Nanobody mutants against a DUF2218 domain

An aspartate on the face of a helix marks the site studied here, on a DUF2218 domain-containing protein from Alphaproteobacteria. The binder is a 121-residue nanobody. Every structure and outcome below comes from prediction, and none has been measured.

Target sequence: MPASVARVAMEQPRRYLGQLCRHFAHRLPVTLAETSGSIAFPAGTCALAAEGDVLALRIEAADPAALPGLEDVVARHLLRFAFRDPPEVSWAREAG

Starting nanobody: QVQLVESGGGLVQAGGSLRLSCAASGYTLSNVAVGWFRQAPGKEREGVAAMNGLSGSPLYADSVKGRFTISRDKGKNTVYLQMDSLKPEDTATYYCAAPDPSDIRNPYSHWGQGTQVTVSS

Predicted structure:
Amino acid sequence: MPASVARVAMEQPRRYLGQLCRHFAHRLPVTLAETSGSIAFPAGTCALAAEGDVLALRIEAADPAALPGLEDVVARHLLRFAFRDPPEVSWAREAG
Amino acid sequence: QVQLVESGGGLVQAGGSLRLSCAASGYTLSNVAVGWFRQAPGKEREGVAAMNGLSGSPLYADSVKGRFTISRDKGKNTVYLQMDSLKPEDTATYYCAAPDPSDIRNPYSHWGQGTQVTVSS
Repeated sequence: MPASVARVAMEQPRRYLGQLCRHFAHRLPVTLAETSGSIAFPAGTCALAAEGDVLALRIEAADPAALPGLEDVVARHLLRFAFRDPPEVSWAREAG
Repeated sequence: QVQLVESGGGLVQAGGSLRLSCAASGYTLSNVAVGWFRQAPGKEREGVAAMNGLSGSPLYADSVKGRFTISRDKGKNTVYLQMDSLKPEDTATYYCAAPDPSDIRNPYSHWGQGTQVTVSS
């Protein structure tokens, strides 16, 4: 499965994981647990995990061409929520 | 009123090069993902190259890696696909696509009408 991953160093990764999941839950299927979650976009899925001081993000899509757009959707929302201290979000693509 | 217009297609011999352009009007391409797709007769549409908007990170289909390069010119509101070492298998109608930033569910909601690329042997 084509995938894109980002490990985002930030304070309070559990807080932002929850914020992302709750935001998207209004319009998309979402699962949310204490330190993990998932968001089901029509074009792919994003798995989220809070690991110490890191928010780990994993996007999977059957069509790799969907990865750049999904990366932007997820990153744009995270950066908007963390606007006072925006983290660096760098995606690494994995061949499926 | 958003329009994406592809140009630069044509007939070229195998081994040749073309540069496709995707120009946007009524819409700013900066900071949004843009994708190039192609469809040959009787085949499903496939992704060829794409780049995210935030960092400009490119992604290529395996069949075109090393031969095609996606790039953008923010000053001209245009995205390019440089196609080198063209093969007859690259013959297709090529489309560019971009998202509506307000539609978080669809990474490619706007499409051009396409430009034909024909590679002869």

Residues are numbered sequentially along each chain, without an antibody numbering scheme. The aspartate is the target's Asp72, in a helix that begins at Pro64 and continues past Arg76. Nearby lie Phe24 and Arg27 on another helix, Pro42 in a loop and Arg93 on a strand. In the starting model, the binder's CDR1 and CDR2 meet Asp72, CDR2 extends to Arg93, and CDR3 reaches toward Phe24 and Pro42. All mutations are in the binder, and each mutant is compared with the parent, the best design up to that point.

1. Pro99Leu + Ile104Pro changes CDR3, where Pro99 has no steady contact and Ile104 rests against the target's Phe24, Arg27 and His77. The pair likely makes the nanobody a tighter binder, and this mutant becomes the parent. Leu99 grazes the target's Gly69, Asp72, Val73 and Arg76, while Pro104 keeps only Phe24. Elsewhere, the backbone of binder Asn31 gains a hydrogen bond to Arg76, and binder Asn52 trades its packing against Pro68 for a bond to Asp72. Moving a proline may reshape the loop so that the binder seats better, but neither mutation can be credited alone.

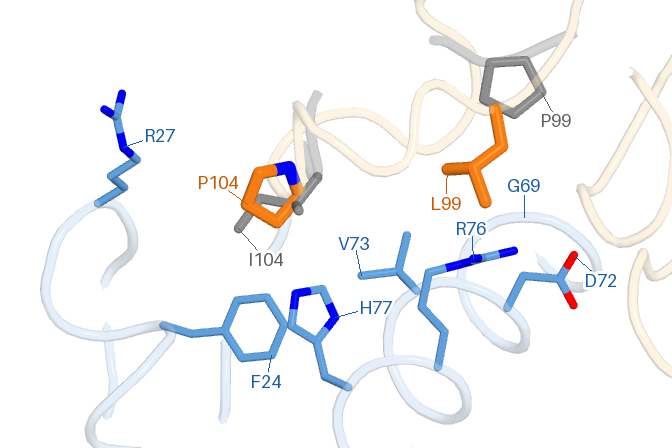
Pro99Leu + Ile104Pro near target Phe24, Arg27, Asp72, Val73 and Arg76, with old side chains in gray, new ones in orange and target residues in blue. These views use one predicted model apiece and draw its polar contacts as dashes; a bond that most other predictions lack is treated as absent in the text.

2. Met51Ile + Ser57Asp alters CDR2. Met51 only brushes the target's Pro68, and Ser57 hydrogen-bonds to the target's Arg93 through backbone and side chain. The predicted outcome is a complex of about the same stability, so the parent stays. Ile51 is as peripheral as methionine, and Asp57 keeps just the backbone bond, forming no salt bridge with the arginine. The binder also loses the Asn52 bond to Asp72 and the Arg105 contact with Pro42, apparently at little net cost.

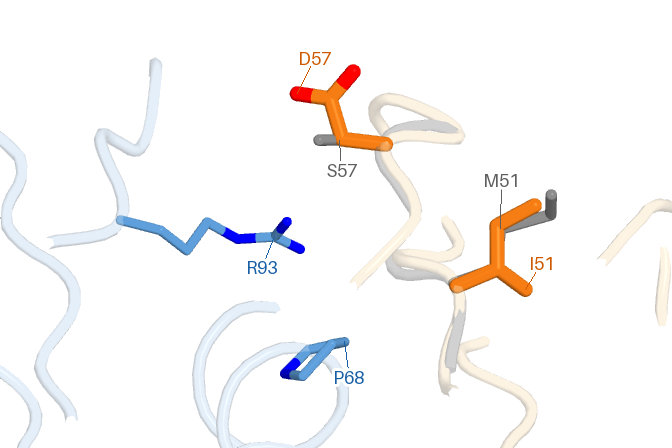
Met51Ile + Ser57Asp with target Pro68 and Arg93.

3. Val32Ser + Asn52Glu replaces a CDR1 valine that lightly touches the target's Asp72 and Arg76, and a CDR2 asparagine that hydrogen-bonds to Glu71 and Asp72. In this mutant, the binder's predicted hold on the target is far weaker, and the parent stands. No reliable binding arrangement emerges. Glutamate would put a negative charge beside acidic target residues while removing a hydrogen-bond donor, a plausible cause, though Ser32 may contribute.

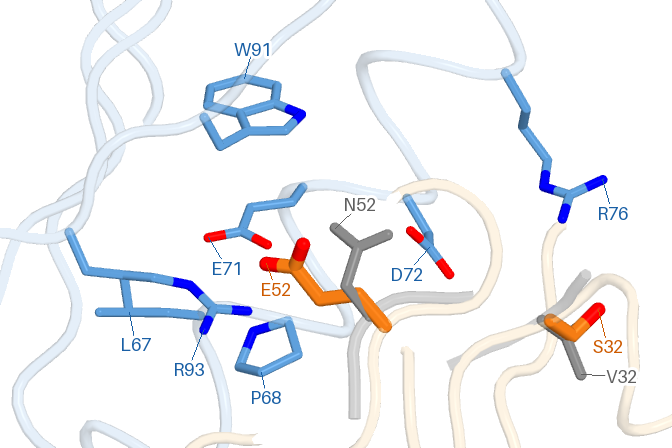
Val32Ser + Asn52Glu laid onto the parent's pose, near target Glu71, Asp72 and Arg76.

4. Asn106Phe changes a CDR3 residue that has no steady contact with the target. It gives a predicted gain in affinity and is carried forward. Phe106 lies against the target's Pro42, which binder Arg105 gives up, and binder Pro104 now reaches His77. Aromatic rings pack well against proline, so the gain may come from covering this loop with a better-suited nonpolar partner.

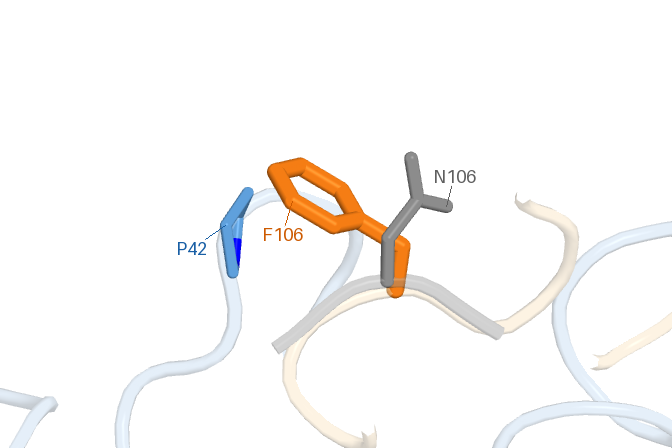
Asn106Phe with target Pro42.

5. Leu29Ile + Ser102Asp pairs a CDR1 position that makes no steady contact with a CDR3 serine that skims the target's Arg27. Together they likely make a tighter binder, and both join the parent. Ile29 still has no partner, the backbone of Asp102 hydrogen-bonds to Arg27, and binder Pro104 loses His77. A negative charge may suit this arginine-bearing part of the target, but the new bond does not use the carboxylate, and an indirect effect of Ile29 cannot be excluded.

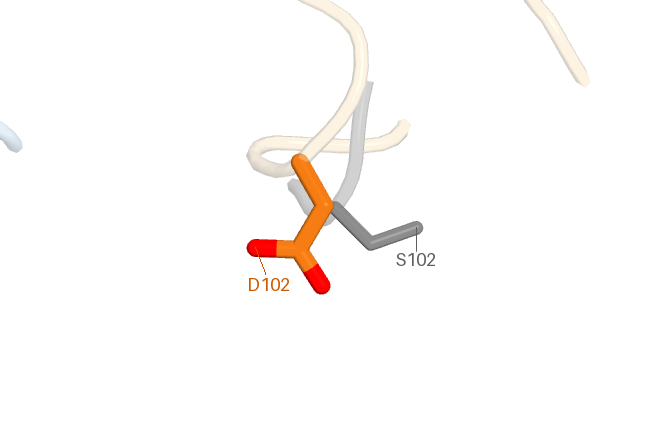
Ser102Asp, with no target residue close enough to be drawn.

6. Asn52Tyr replaces the asparagine that, in the current parent, hydrogen-bonds to the target's Glu71. It is predicted to destabilize the complex severely and is dropped. The model can no longer place the binder with confidence. Since tyrosine is uncharged, repulsion is not the explanation here. More likely, the ring is too large for a position so close to the helix and cannot reproduce the short amide's bond.

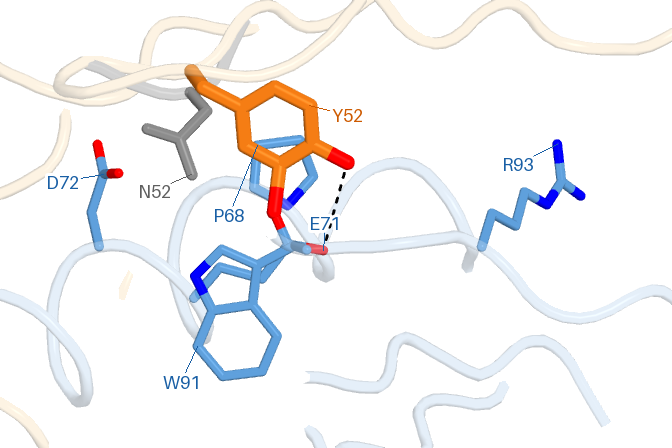
Asn52Tyr near target Pro68, Glu71 and Asp72.

7. Leu59Met changes a CDR2 side chain that lies across the target's Pro64, Leu67, Pro68 and Arg93. The binder's computed hold is essentially unchanged, and the parent keeps leucine. Met59 retains Pro64, Pro68 and Arg93 but loses Leu67. A flexible nonpolar chain of similar size seems to cover this patch about equally well.

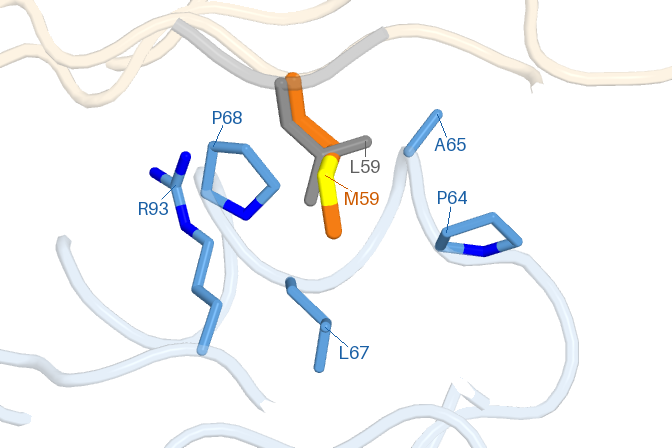
Leu59Met with target Pro64, Leu67, Pro68 and Arg93.

8. Leu99Val shortens the CDR3 residue that now sits against the target's Asp72 and Val73. Predicted affinity is at parity with the parent, which is retained. Val99 contacts Gly69 and Asp72, and binder Asp102 gains a salt bridge to the target's Arg80. The smaller aliphatic side chain appears to find comparable packing on the helix, and the salt bridge brings no evident net benefit.

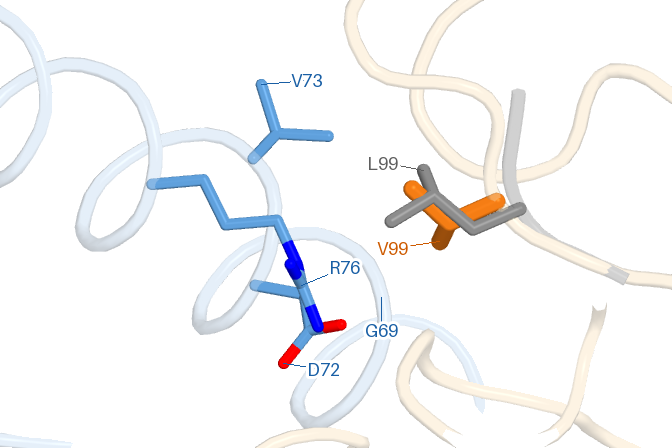
Leu99Val with target Gly69, Asp72, Val73 and Arg76.

9. Ala33Tyr + Ala50Val enlarges two binder alanines. Ala33 in CDR1 touches the target's Asp72 and bonds to it through the backbone, while Ala50 in CDR2 meets Ala65 and Pro68. The pair likely makes a much looser binder and is not kept. The mutant has no dependable docked structure. Where a methyl group already reaches the helix, extra bulk probably pushes the proteins apart, although either mutation could be responsible.

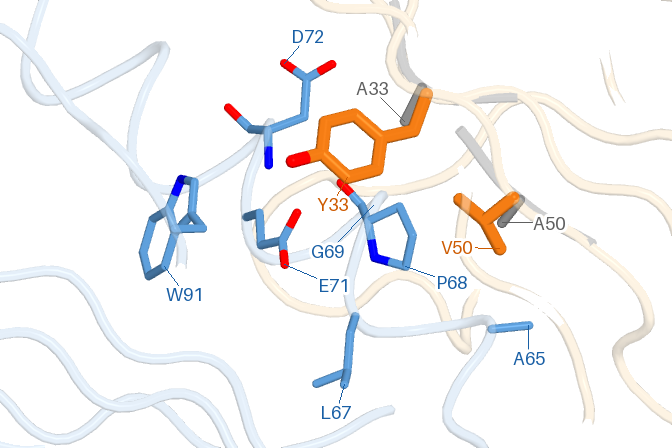
Ala33Tyr + Ala50Val laid onto the parent's pose, near target Ala65, Pro68 and Asp72.

10. Tyr108Phe removes the hydroxyl from a CDR3 tyrosine that hydrogen-bonds to the target backbone at Ala65 and Gly69 and also lies against Gly69. The modelled complex is strongly destabilized, so tyrosine stays. Phe108 makes only glancing contact with Ala65. Because the hydroxyl is the sole chemical difference, it probably anchors the ring to the helix, where the small alanine and glycine leave the main chain accessible.

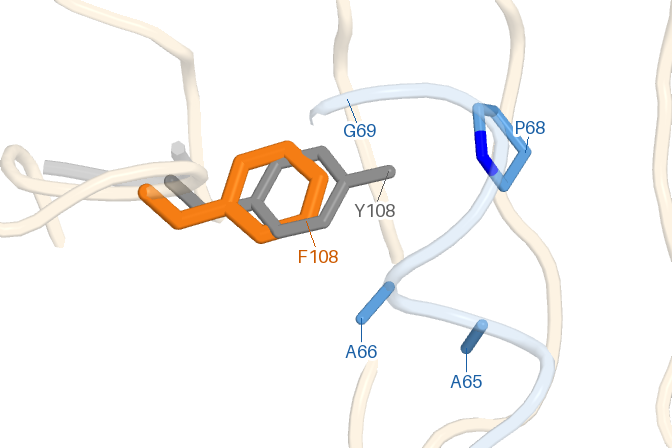
Tyr108Phe with target Ala65, Ala66, Pro68 and Gly69.

11. Pro58Tyr + Pro107Leu replaces two prolines. Pro58 in CDR2 bonds through its backbone to the target's Arg93, and Pro107 in CDR3 nestles against Gly69 and Leu70. The mutant's predicted hold is far weaker, and the parent is unchanged. Tyr58 keeps the backbone bond, and Leu107 adds the target's Ala43 and Ala66 to the proline's partners. Binder Pro104 also gains Leu28 and Phe41, and the Leu54 backbone bonds to Asp72. However, binder Phe37 leaves Ala65, Ser57 loses its backbone bond to Arg93, and Tyr108 loses its bond to Gly69. The added packing seems to come with a shifted fit that sacrifices more valuable contacts, though the two mutations cannot be separated.

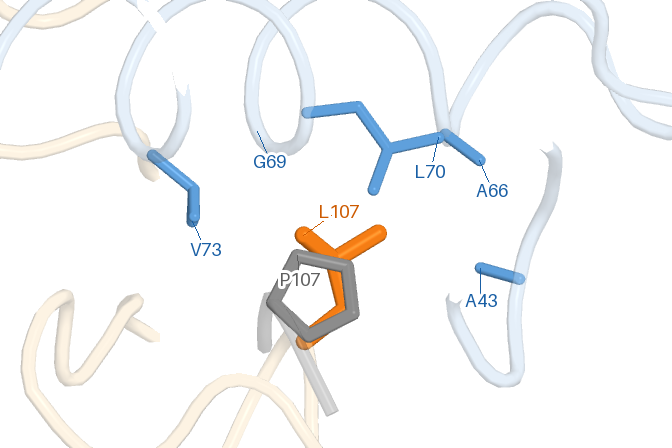
Pro107Leu with target Ala43, Ala66, Gly69 and Leu70.

12. Ala50Lys + Asp102Ser changes the alanine facing the target's Ala65 and Pro68 and reverts the aspartate whose backbone bonds to Arg27. The result is a large predicted loss of affinity, and the mutant is set aside. No convincing complex is modelled. Lysine is the likelier cause, since it puts a long, charged chain into a close nonpolar contact, whereas Ser102 was present in earlier parents that docked.

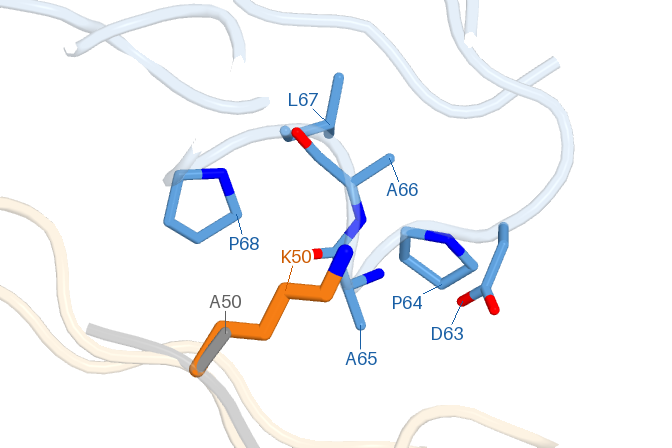
Ala50Lys laid onto the parent's pose, near target Asp63, Ala65 and Pro68.

13. Ala33Gly removes the methyl group that touches the target's Asp72, at a residue whose backbone also bonds to that aspartate. It likely makes a looser binder, so alanine remains. Gly33 preserves the backbone bond but not the packing. Binder Asn52 now leans on Asp72, and Tyr108 loses its bond to Gly69. The methyl probably fills a small space and steadies the binder on the helix, which flexible glycine does less well.

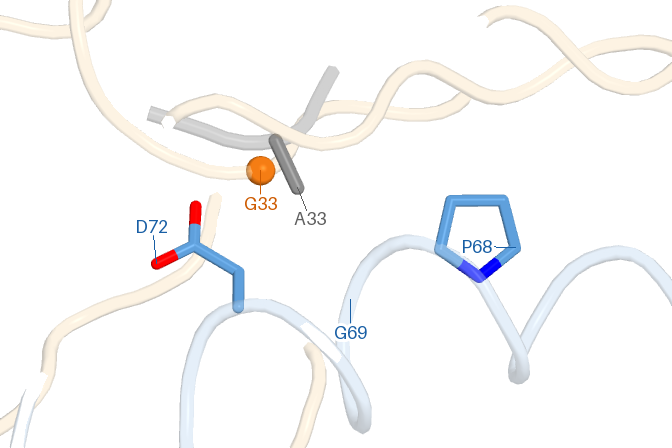
Ala33Gly with target Pro68, Gly69 and Asp72.

14. Asn31His + Leu59Val changes a CDR1 residue whose backbone bonds to the target's Arg76, along with the leucine covering Pro64, Leu67, Pro68 and Arg93. Predicted stability is about level with the parent, which stays. His31 keeps the backbone bond, and Val59 reaches only Pro64 and Pro68. Binder Ala33 gains contact with Pro68, Asn52 bonds to Asp72, and Asp102 forms a salt bridge with Arg80. These gains may offset the shorter valine, or the contacts it loses may simply matter little.

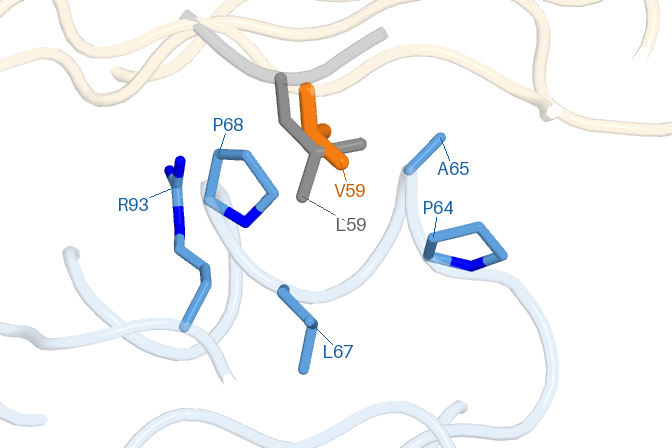
Leu59Val with target Pro64, Leu67, Pro68 and Arg93.

15. Leu54Ile + Leu99Phe changes two leucines on the target helix, Leu54 of CDR2 against Ala75 and Arg76, and Leu99 against Asp72 and Val73. The binder's modelled hold is much weaker, and neither mutation is kept. Ile54 only grazes Asp72, Ala75 and Leu79, while Phe99 keeps the leucine's partners and adds Arg76. Isoleucine's branch near the backbone may spoil the fit, or the phenyl ring may wedge the surfaces apart; the contacts do not settle which.

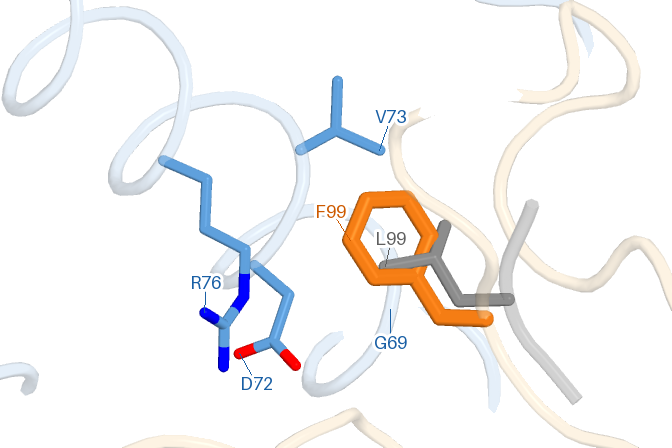
Leu99Phe with target Gly69, Asp72, Val73 and Arg76.

16. Asn52Ser shortens the side chain that hydrogen-bonds to the target's Glu71. It gives a predicted loss of affinity, milder than with tyrosine, and the parent stands. Ser52 bonds to Asp72 instead, and binder Leu54 picks up contact with Asp72. Serine seems to fit the space but fall short of Glu71. Taken with the glutamate and tyrosine mutants, this suggests a need for a compact, neutral donor with asparagine's reach.

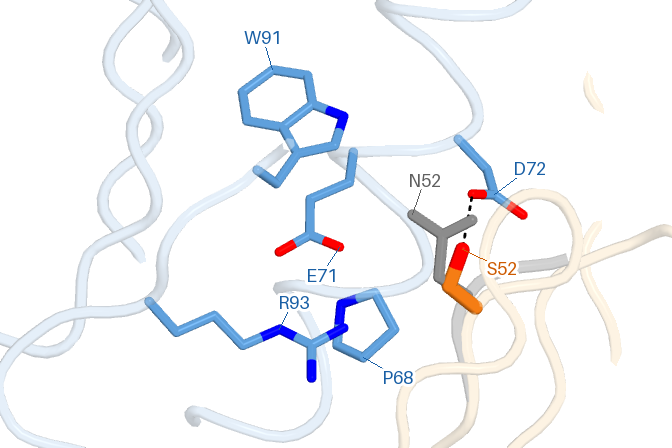
Asn52Ser with target Pro68, Glu71 and Asp72.

17. Leu59Tyr + Asp102Ser replaces the leucine on the target's Pro64, Leu67, Pro68 and Arg93, and the aspartate bonded through its backbone to Arg27. The mutant is likely neither tighter nor looser, and the parent is retained. Tyr59 covers Pro64, Ala65 and Pro68, and Ser102 has no steady partner. Binder Pro104 regains His77, while framework Gly47 loses a backbone bond to Asp63 and Ala50 loses Ala65. Unless the mutations offset each other, Asp102 is dispensable, which adds to the suspicion on Lys50 in mutant 12.

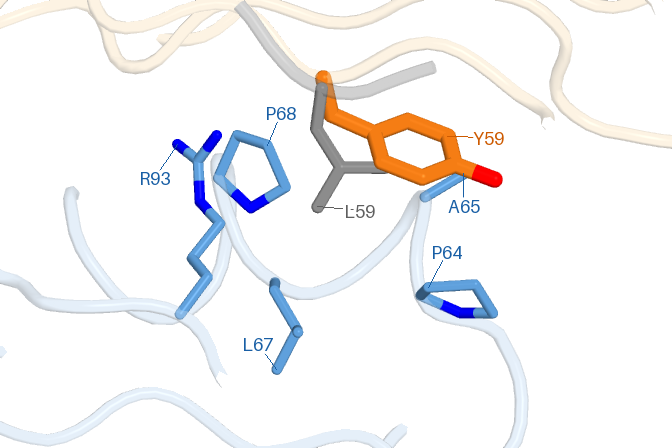
Leu59Tyr with target Pro64, Ala65, Leu67, Pro68 and Arg93.

The best design overall is mutant 5, which carries Leu29Ile + Pro99Leu + Ser102Asp + Ile104Pro + Asn106Phe. It is predicted to bind far better than the starting nanobody, with a confidently modelled interface.

Final nanobody: QVQLVESGGGLVQAGGSLRLSCAASGYTISNVAVGWFRQAPGKEREGVAAMNGLSGSPLYADSVKGRFTISRDKGKNTVYLQMDSLKPEDTATYYCAALDPDDPRFPYSHWGQGTQVTVSS

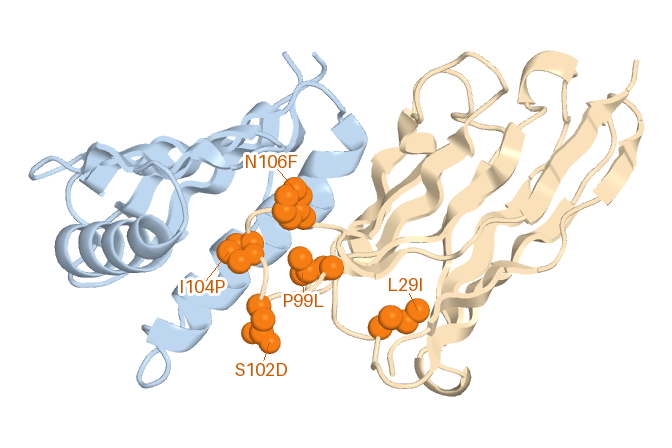
The final complex, with the target in pale blue, the binder in pale orange and the side chains that differ from the start as orange spheres.

The predictions favor a binder that fits closely along the target helix from Ala65 to Arg76. The clearest side-chain preferences in the binder are Tyr108, whose hydroxyl reaches the target backbone, Asn52, which bonds to Glu71, and Ala33, which sits against Asp72. Backbone bonds from binder residues 33 and 53 to Asp72, 31 to Arg76, and 57 and 58 to Arg93 complete the polar core. On less direct evidence, position 50 should stay small, and Leu54, Pro58 and Pro107 are best left in place.

There is more freedom at binder position 59, where leucine, methionine, valine and tyrosine all cover the target's Pro64 and Pro68, and at 99, where leucine and valine fare alike. The predicted gains all involve CDR3. Among them only Phe106 is tested alone, and its contact with Pro42 is not a steady feature of the final model, so the reason for its benefit remains tentative.

The predictions argue against bulk at binder positions 33, 50 and 52, glycine at 33, and an acid facing Glu71 and Asp72. They also disfavor gaining surface contact at the expense of Tyr108, since every mutant seen to lose its bond to the target's Gly69 is predicted to bind more weakly.